Scientist: The surface this binder covers is mostly helical, with loops from both ends of the target chain alongside. The target is an alkylhydroperoxidase AhpD family core domain-containing protein from Actinomycetes, and the design is a 70-residue minibinder.

Target sequence: MHARMANPAYLVPDAGHAIGALMRAMQHDMEQGVVPAATLMLAAVRGSQINGGSACLYADAAEARKAGVTDDQLITVAAWRQSPYFTDAERAALALAEAATRMNDQSDDAVPDAVWNELVEHYDERQRATLILWMATSNLFNTINNIIKDPAGTTWN

Starting binder: MKKYRLIKESSMTLGGQKFIFLDLVDEEDKTTYANIVLIPWINEKGEKILDILIFLVDEKGNLLEDKHYR

How do they fit together?

Colleague: The structures here are computer models, and the binding outcomes are predictions from scoring them, with nothing measured. The binder's strands lay M12, L14, F19 and F21 over a largely hydrophobic patch around target M23, W134 and F141. Binder D23 forms a salt bridge with target R24, while later strands reach target Y10, H17 and W156.

Scientist: The first trial swaps binder residues E44->A, F55->I and L63->R. What happens?

Colleague: Predicted affinity is lower, so the starting design stays. On strand 4, F55 covers target G16 and H17, whereas isoleucine reaches only H17. Loop residue L63 lies against target P13, D14 and H17, but arginine finds no lasting partner. Loop residue A44 settles against target H2, and the binder shifts. Thinner coverage around target H17 may be the cost.

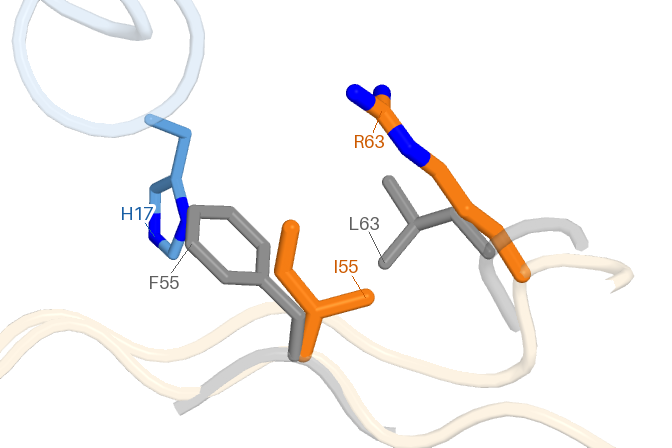
F55->I and L63->R near target H17, with the old binder overlaid on the new pose, old side chains gray, new ones orange and target residues blue. In every panel, a dashed line is a polar contact in that particular model; only those that persist from model to model count as bonds in the text.

Scientist: What about F21->Y, E44->S and G61->N?

Colleague: These swaps are predicted to impair binding. F21, on strand 2, originally rests on target M23 and R24, while the two loop positions only graze the target. The variant cannot be placed reliably, so there are no new contacts to explain the loss.

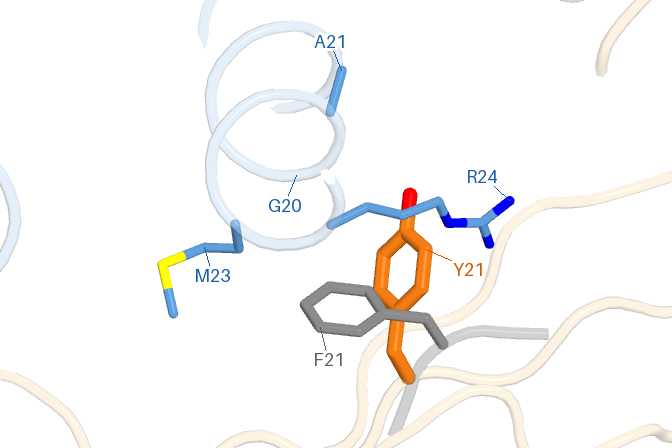
F21->Y with target G20, A21, M23 and R24.

Scientist: And G16->T, D23->Q and D51->Q?

Colleague: The modelled interaction gets much weaker. The backbone of loop residue G16 starts out hydrogen-bonded to target D60, and D51 on strand 4 brushes target Y10. The new arrangement is uncertain, but threonine may strain the loop, and glutamine at strand 2 position 23 lacks the charge to pair with target R24.

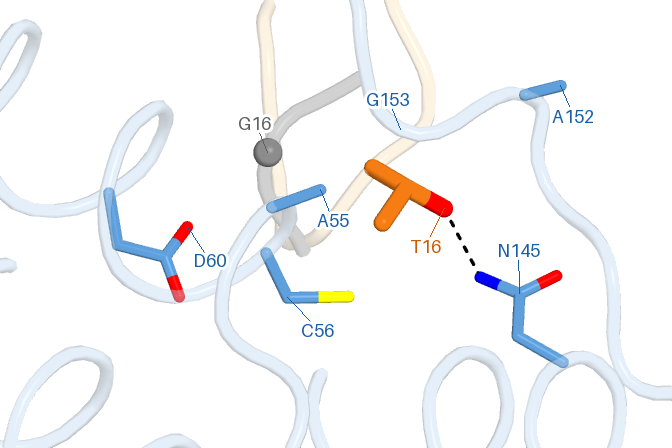
G16->T with target residues including C56, D60 and N145.

Scientist: How does the trial with T13->K, L14->F and Q17->F fare?

Colleague: Predicted affinity is much higher, making this the best design so far. On strand 1, L14 contacts target T137, S138 and F141, and phenylalanine extends that to M23 and W134. On strand 2, Q17 hardly engages the target, whereas F17 meets its N7, A9 and F141. K13 keeps threonine's contact with target E63, though near the like charge of target K66. The binder shifts, and its K8 pairs with target E31. The rings plausibly bury more hydrophobic surface, but this trial cannot separate the swaps. All three carry forward.

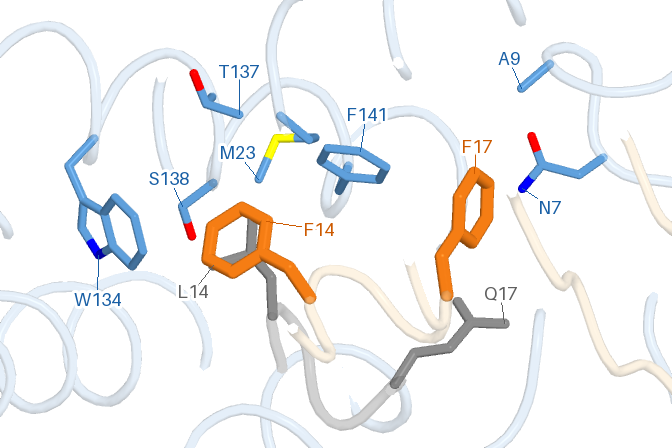
L14->F and Q17->F with target N7, A9, M23, W134, T137, S138 and F141.

Scientist: From that design, what do K8->R, F21->W and F55->H do?

Colleague: They are predicted to impair binding greatly. On strand 1, arginine loses K8's salt bridge to target E31 despite keeping the charge. Tryptophan leaves F21's contacts with target M23 and Q27 for G20 and A21, staying against R24, and histidine loses F55's contact with target G16. The larger ring at position 21 may fit poorly beside target M23.

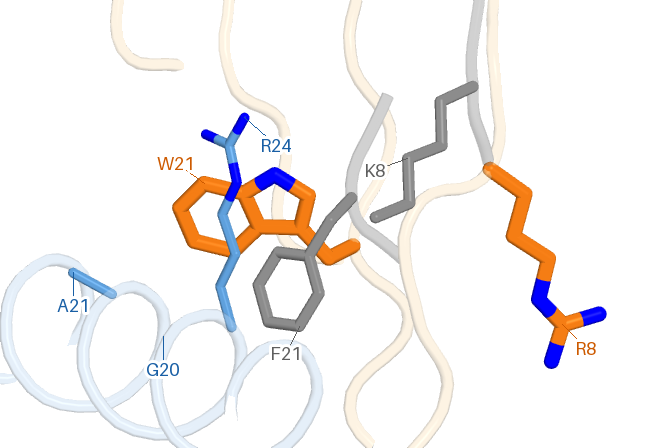
F21->W and K8->R with target G20, A21 and R24, the old binder overlaid on the new pose.

Scientist: What comes of D23->R, P40->K and I49->V?

Colleague: That variant is far inferior by the score. The salt bridge from D23 to target R24 disappears, and the reversed charge may repel that arginine. On strand 3, K40 keeps proline's contact with target W156 but trades T154 for a hydrogen bond to the target backbone at N157. Position 49 stays marginal, and the binder moves.

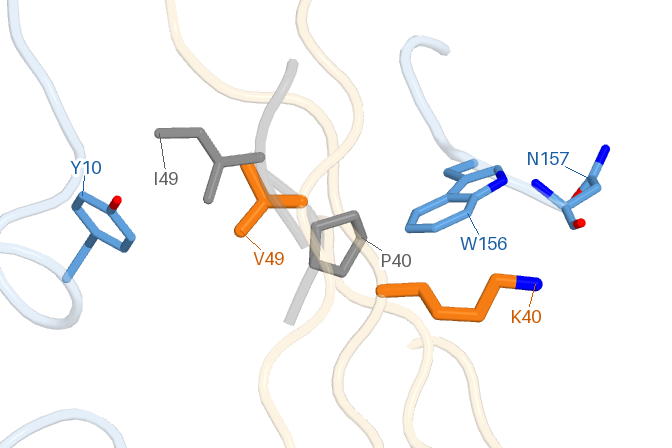
P40->K and I49->V with target Y10, W156 and N157, the old binder overlaid on the new pose.

Scientist: Suppose F21->Y comes with L50->F and L63->Q.

Colleague: Predicted affinity is much lower. Tyrosine keeps F21's contacts and adds hydrogen bonds to the target backbone at G20 and R24, yet the backbones of binder L22 and A34 lose theirs to target R24. Position 50 on strand 4 still meets target W156, while Q63 mostly loses leucine's contact with target H17. The hydroxyl may gain its bonds at the expense of existing ones.

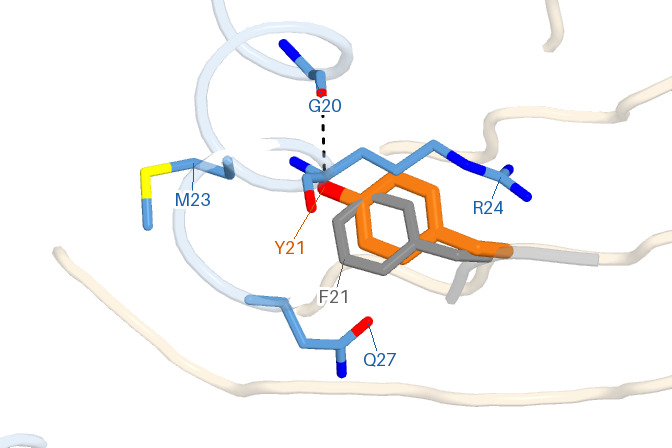
F21->Y with target G20, M23, R24 and Q27.

Scientist: How about K13->I, F14->M and F17->Q?

Colleague: The modelled interaction becomes far weaker. I13 still meets target E63, and M14 reaches the same residues as F14, but Q17 gives up target N7, A9 and F141 as the binder shifts. Either missing ring could matter, since a flexible methionine can touch the same neighbours without filling the space as well.

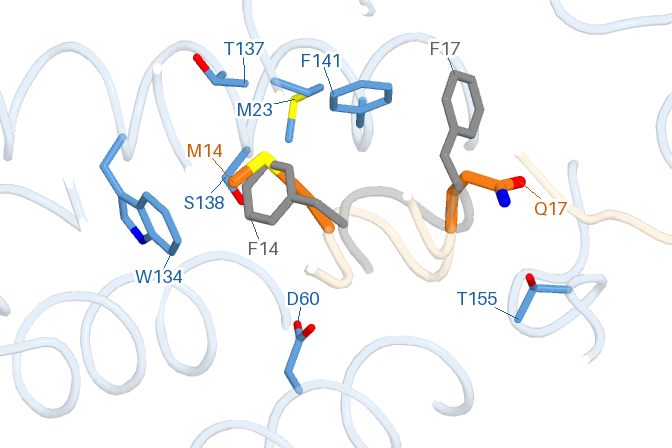
F14->M and F17->Q with target residues including M23, W134, F141 and T155.

Scientist: What is the result of F21->L, K48->V and L53->I?

Colleague: By the score, it is far inferior to the best design so far. L21 retains target R24 and Q27 but loses M23. On strand 4, valine only skims target W156, where K48 makes firm contact, and I53 stays on target Y10. The shorter reach at positions 21 and 48 probably loosens the packing.

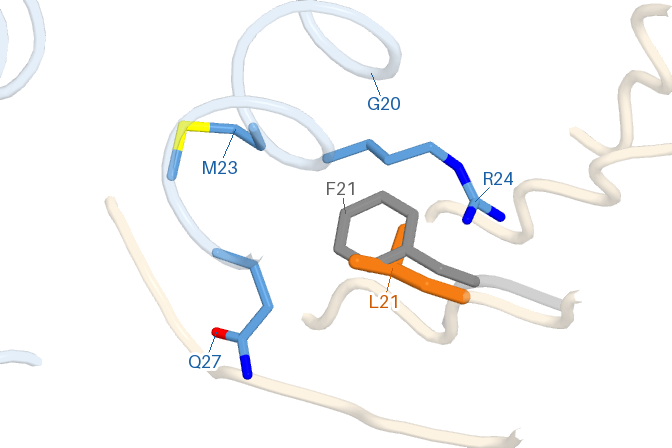
F21->L with target G20, M23, R24 and Q27.

Scientist: And F21->Q with K48->M and Y69->V?

Colleague: This set is predicted to impair binding severely. Glutamine hydrogen-bonds to target R24 but abandons the ring's contacts with M23 and Q27. M48 maintains contact with target W156, and position 69 on strand 5 remains peripheral. A polar bond seems a poor substitute for the ring's broad coverage.

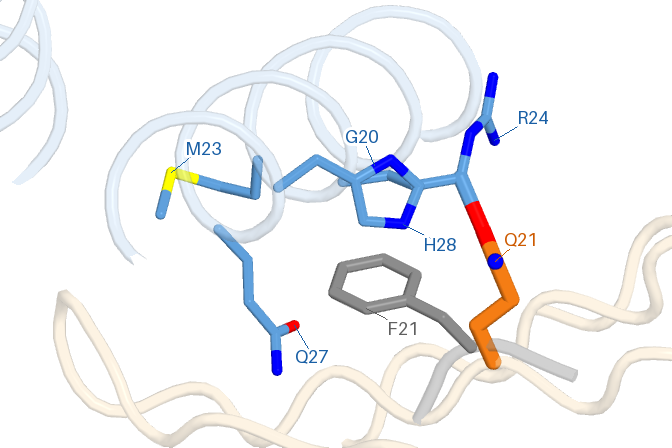
F21->Q with target G20, M23, R24, Q27 and H28.

Scientist: Where does a trial of F19->I, N35->E and L63->V land?

Colleague: Predicted affinity is sharply lower. In the best design so far, F19 on strand 2 spans target I19, G20, M23 and F141, N35 on strand 3 hydrogen-bonds to target R24, and L63 meets target H17. Smaller hydrophobic side chains might leave gaps, but without a dependable model of this complex, that is conjecture.

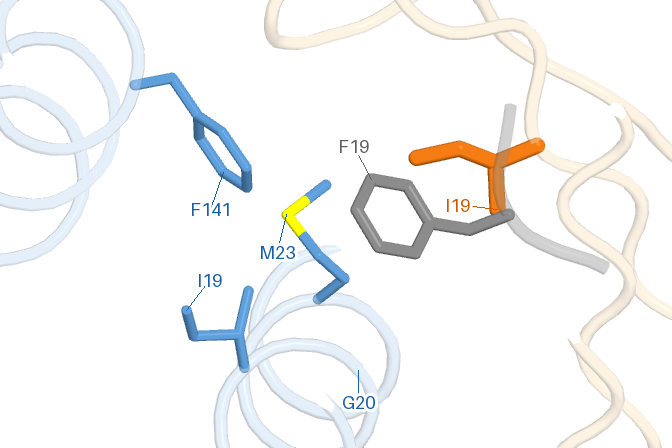
F19->I with target I19, G20, M23 and F141.

Scientist: What follows from G15->S, L22->Y and V37->T?

Colleague: The modelled interaction gets a great deal weaker. Loop residue G15 hydrogen-bonds through its backbone to target N145, and serine loses that bond. Y22 on strand 2 preserves the backbone bond to target R24, while T37 on strand 3 loses a faint contact with target G20. The binder shifts, with F17 leaving target N7 and A9. Perhaps the loop has little room for a side chain.

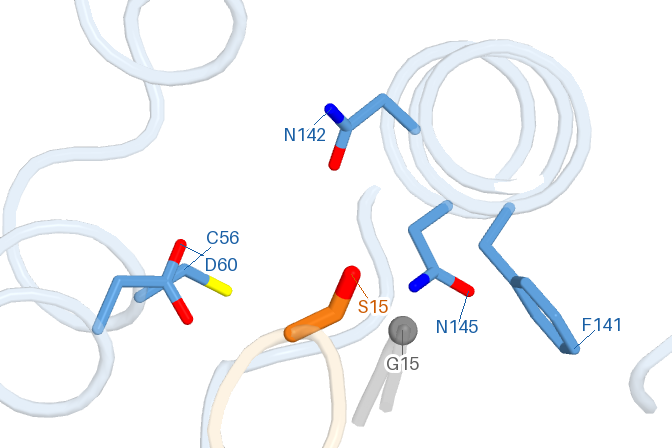
G15->S with target C56, D60, F141, N142 and N145.

Scientist: How do M12->S, L50->V and D51->M compare?

Colleague: They are far inferior by the score. M12 on strand 1 lies against target M23, Q27 and W134, whereas serine offers only a hydrogen bond to Q27. Positions 50 and 51 keep target W156 and Y10 respectively, but binder W41 and I42 lose contact with target A3. Losing methionine's hydrophobic reach is a likely contributor.

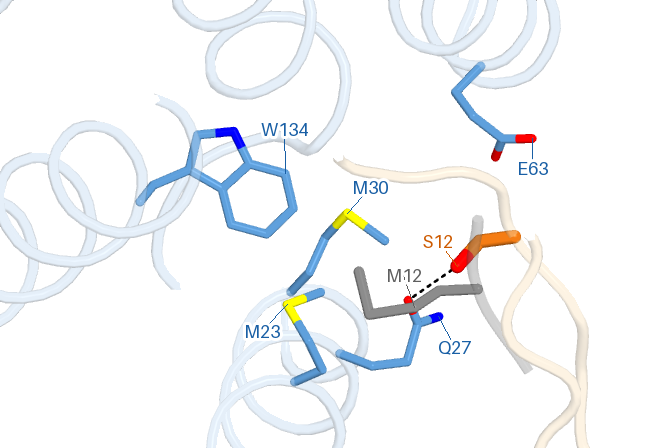
M12->S with target M23, Q27, M30, E63 and W134.

Scientist: What about L38->M, I52->T and Y69->F?

Colleague: These swaps are predicted to improve binding, and all three join the best design so far. On strand 3, L38 has no stable partner, but methionine reaches target W156. Position 52 on strand 4 and position 69 only brush target Y10, before and after. Binder M12 also trades target M23 for M30. The added contact with W156 may help, though no swap is isolated.

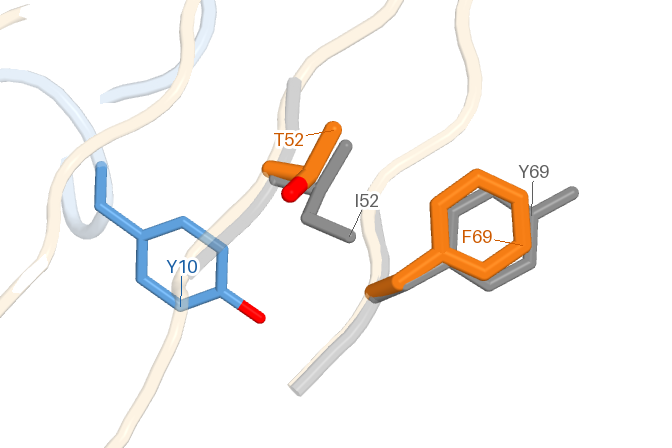
Y69->F and I52->T near target Y10.

Scientist: On that background, what do A34->V, K48->E and H68->A give?

Colleague: Predicted affinity is about the same, so they are not kept. Position 34 on strand 3 bonds to target R24 through its backbone, which valine preserves. Position 48 now has no lasting contact with either charge, and alanine on strand 5 still meets target Y10 as H68 does. Those preserved contacts may explain the tolerance.

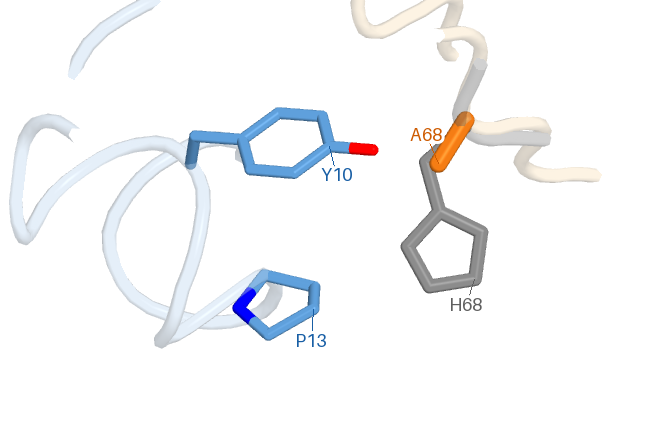
H68->A with target Y10 and P13.

Scientist: And the trial with K8->D, N35->Q and L53->I?

Colleague: The modelled interaction is much weaker. Aspartate cannot replace K8 in the salt bridge to target E31. Q35 leaves asparagine's partner, target R24, for A21 and the backbone of H17, and binder L22 and A34 also lose their bonds to target R24. I53 remains on target Y10. Disruption of either polar site could account for the decline.

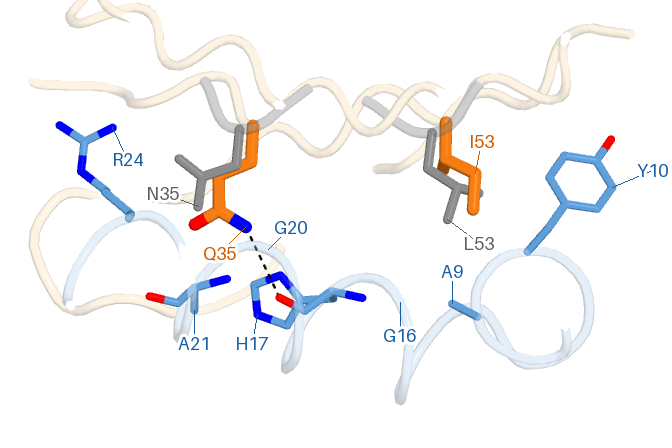
N35->Q and L53->I with target residues including Y10, H17, A21 and R24.

Scientist: What happens with A34->V, P40->K and L63->I?

Colleague: The variant is inferior by the score. K40 leaves proline's place on target T154 and W156 for N7, Y10 and a salt bridge with D150. V34 touches target R24 without the earlier backbone bond, and I63 engages target H17 more than leucine does. As the binder shifts, F17 loses target A9 and F19 loses target I19, which may outweigh the new contacts.

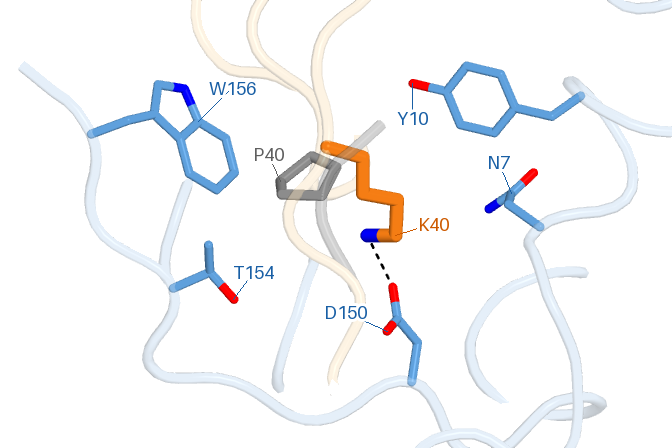
P40->K with target N7, Y10, D150, T154 and W156.

Scientist: How do K13->I, F17->Q and M38->L turn out?

Colleague: Predicted affinity is essentially unchanged, and the best design so far stands. I13 keeps target E63 without a like charge near K66. Q17 retains target F141 but loses N7 and A9, and L38 loses target W156. Neither F17 nor M38 therefore looks indispensable, although effects could cancel. The same swaps at 13 and 17 fare far worse alongside F14->M, which points to F14 as the important ring, allowing for the different backgrounds.

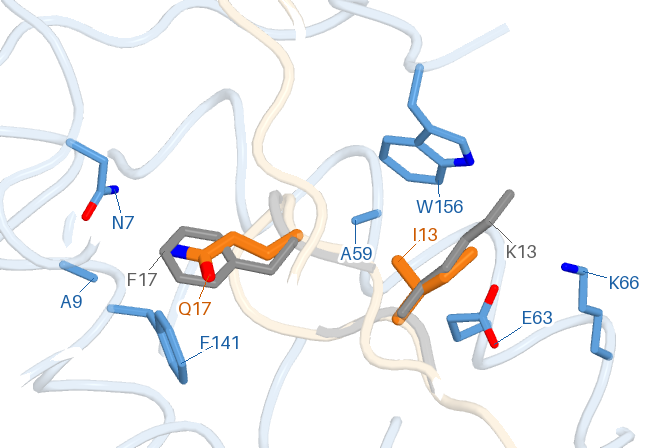
K13->I and F17->Q with target residues including N7, A9, E63, K66 and F141.

Scientist: Which design is best overall?

Colleague: It is the one carrying T13->K, L14->F, Q17->F, L38->M, I52->T and Y69->F. Its predicted affinity is much higher than the starting design's, and its interface is modelled with confidence.

Final binder: MKKYRLIKESSMKFGGFKFIFLDLVDEEDKTTYANIVMIPWINEKGEKILDTLIFLVDEKGNLLEDKHFR

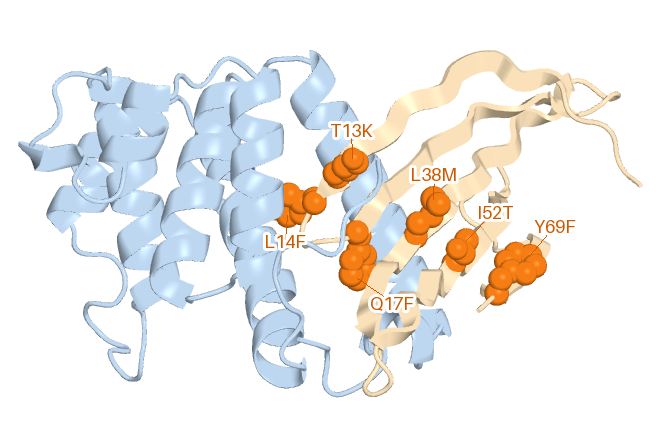
The whole final complex, with the target pale blue, the binder pale orange and side chains that differ from the start as orange spheres.

Scientist: So what does this target want from a binder?

Colleague: The swaps come in groups, so preferences at single positions are inferences. The predictions favor a hydrophobic face over target M23, W134 and F141, with phenylalanine at binder positions 14, 19 and 21 and methionine at 12. Around target R24, they favor an acidic binder D23, asparagine at 35 and intact backbone bonds from 22 and 34. They also favor binder K8 opposite target E31, glycines at 15 and 16, P40 against target W156, and F55 and L63 near target H17.

Binder positions 13, 17, 38 and 68 appear more forgiving. The predictions argue against resizing the ring at 21 or making it polar, reversing the charges at 8 and 23, and crowding the glycine loop. They favor keeping the existing packing and bonds over trading them for a new hydrogen bond or salt bridge.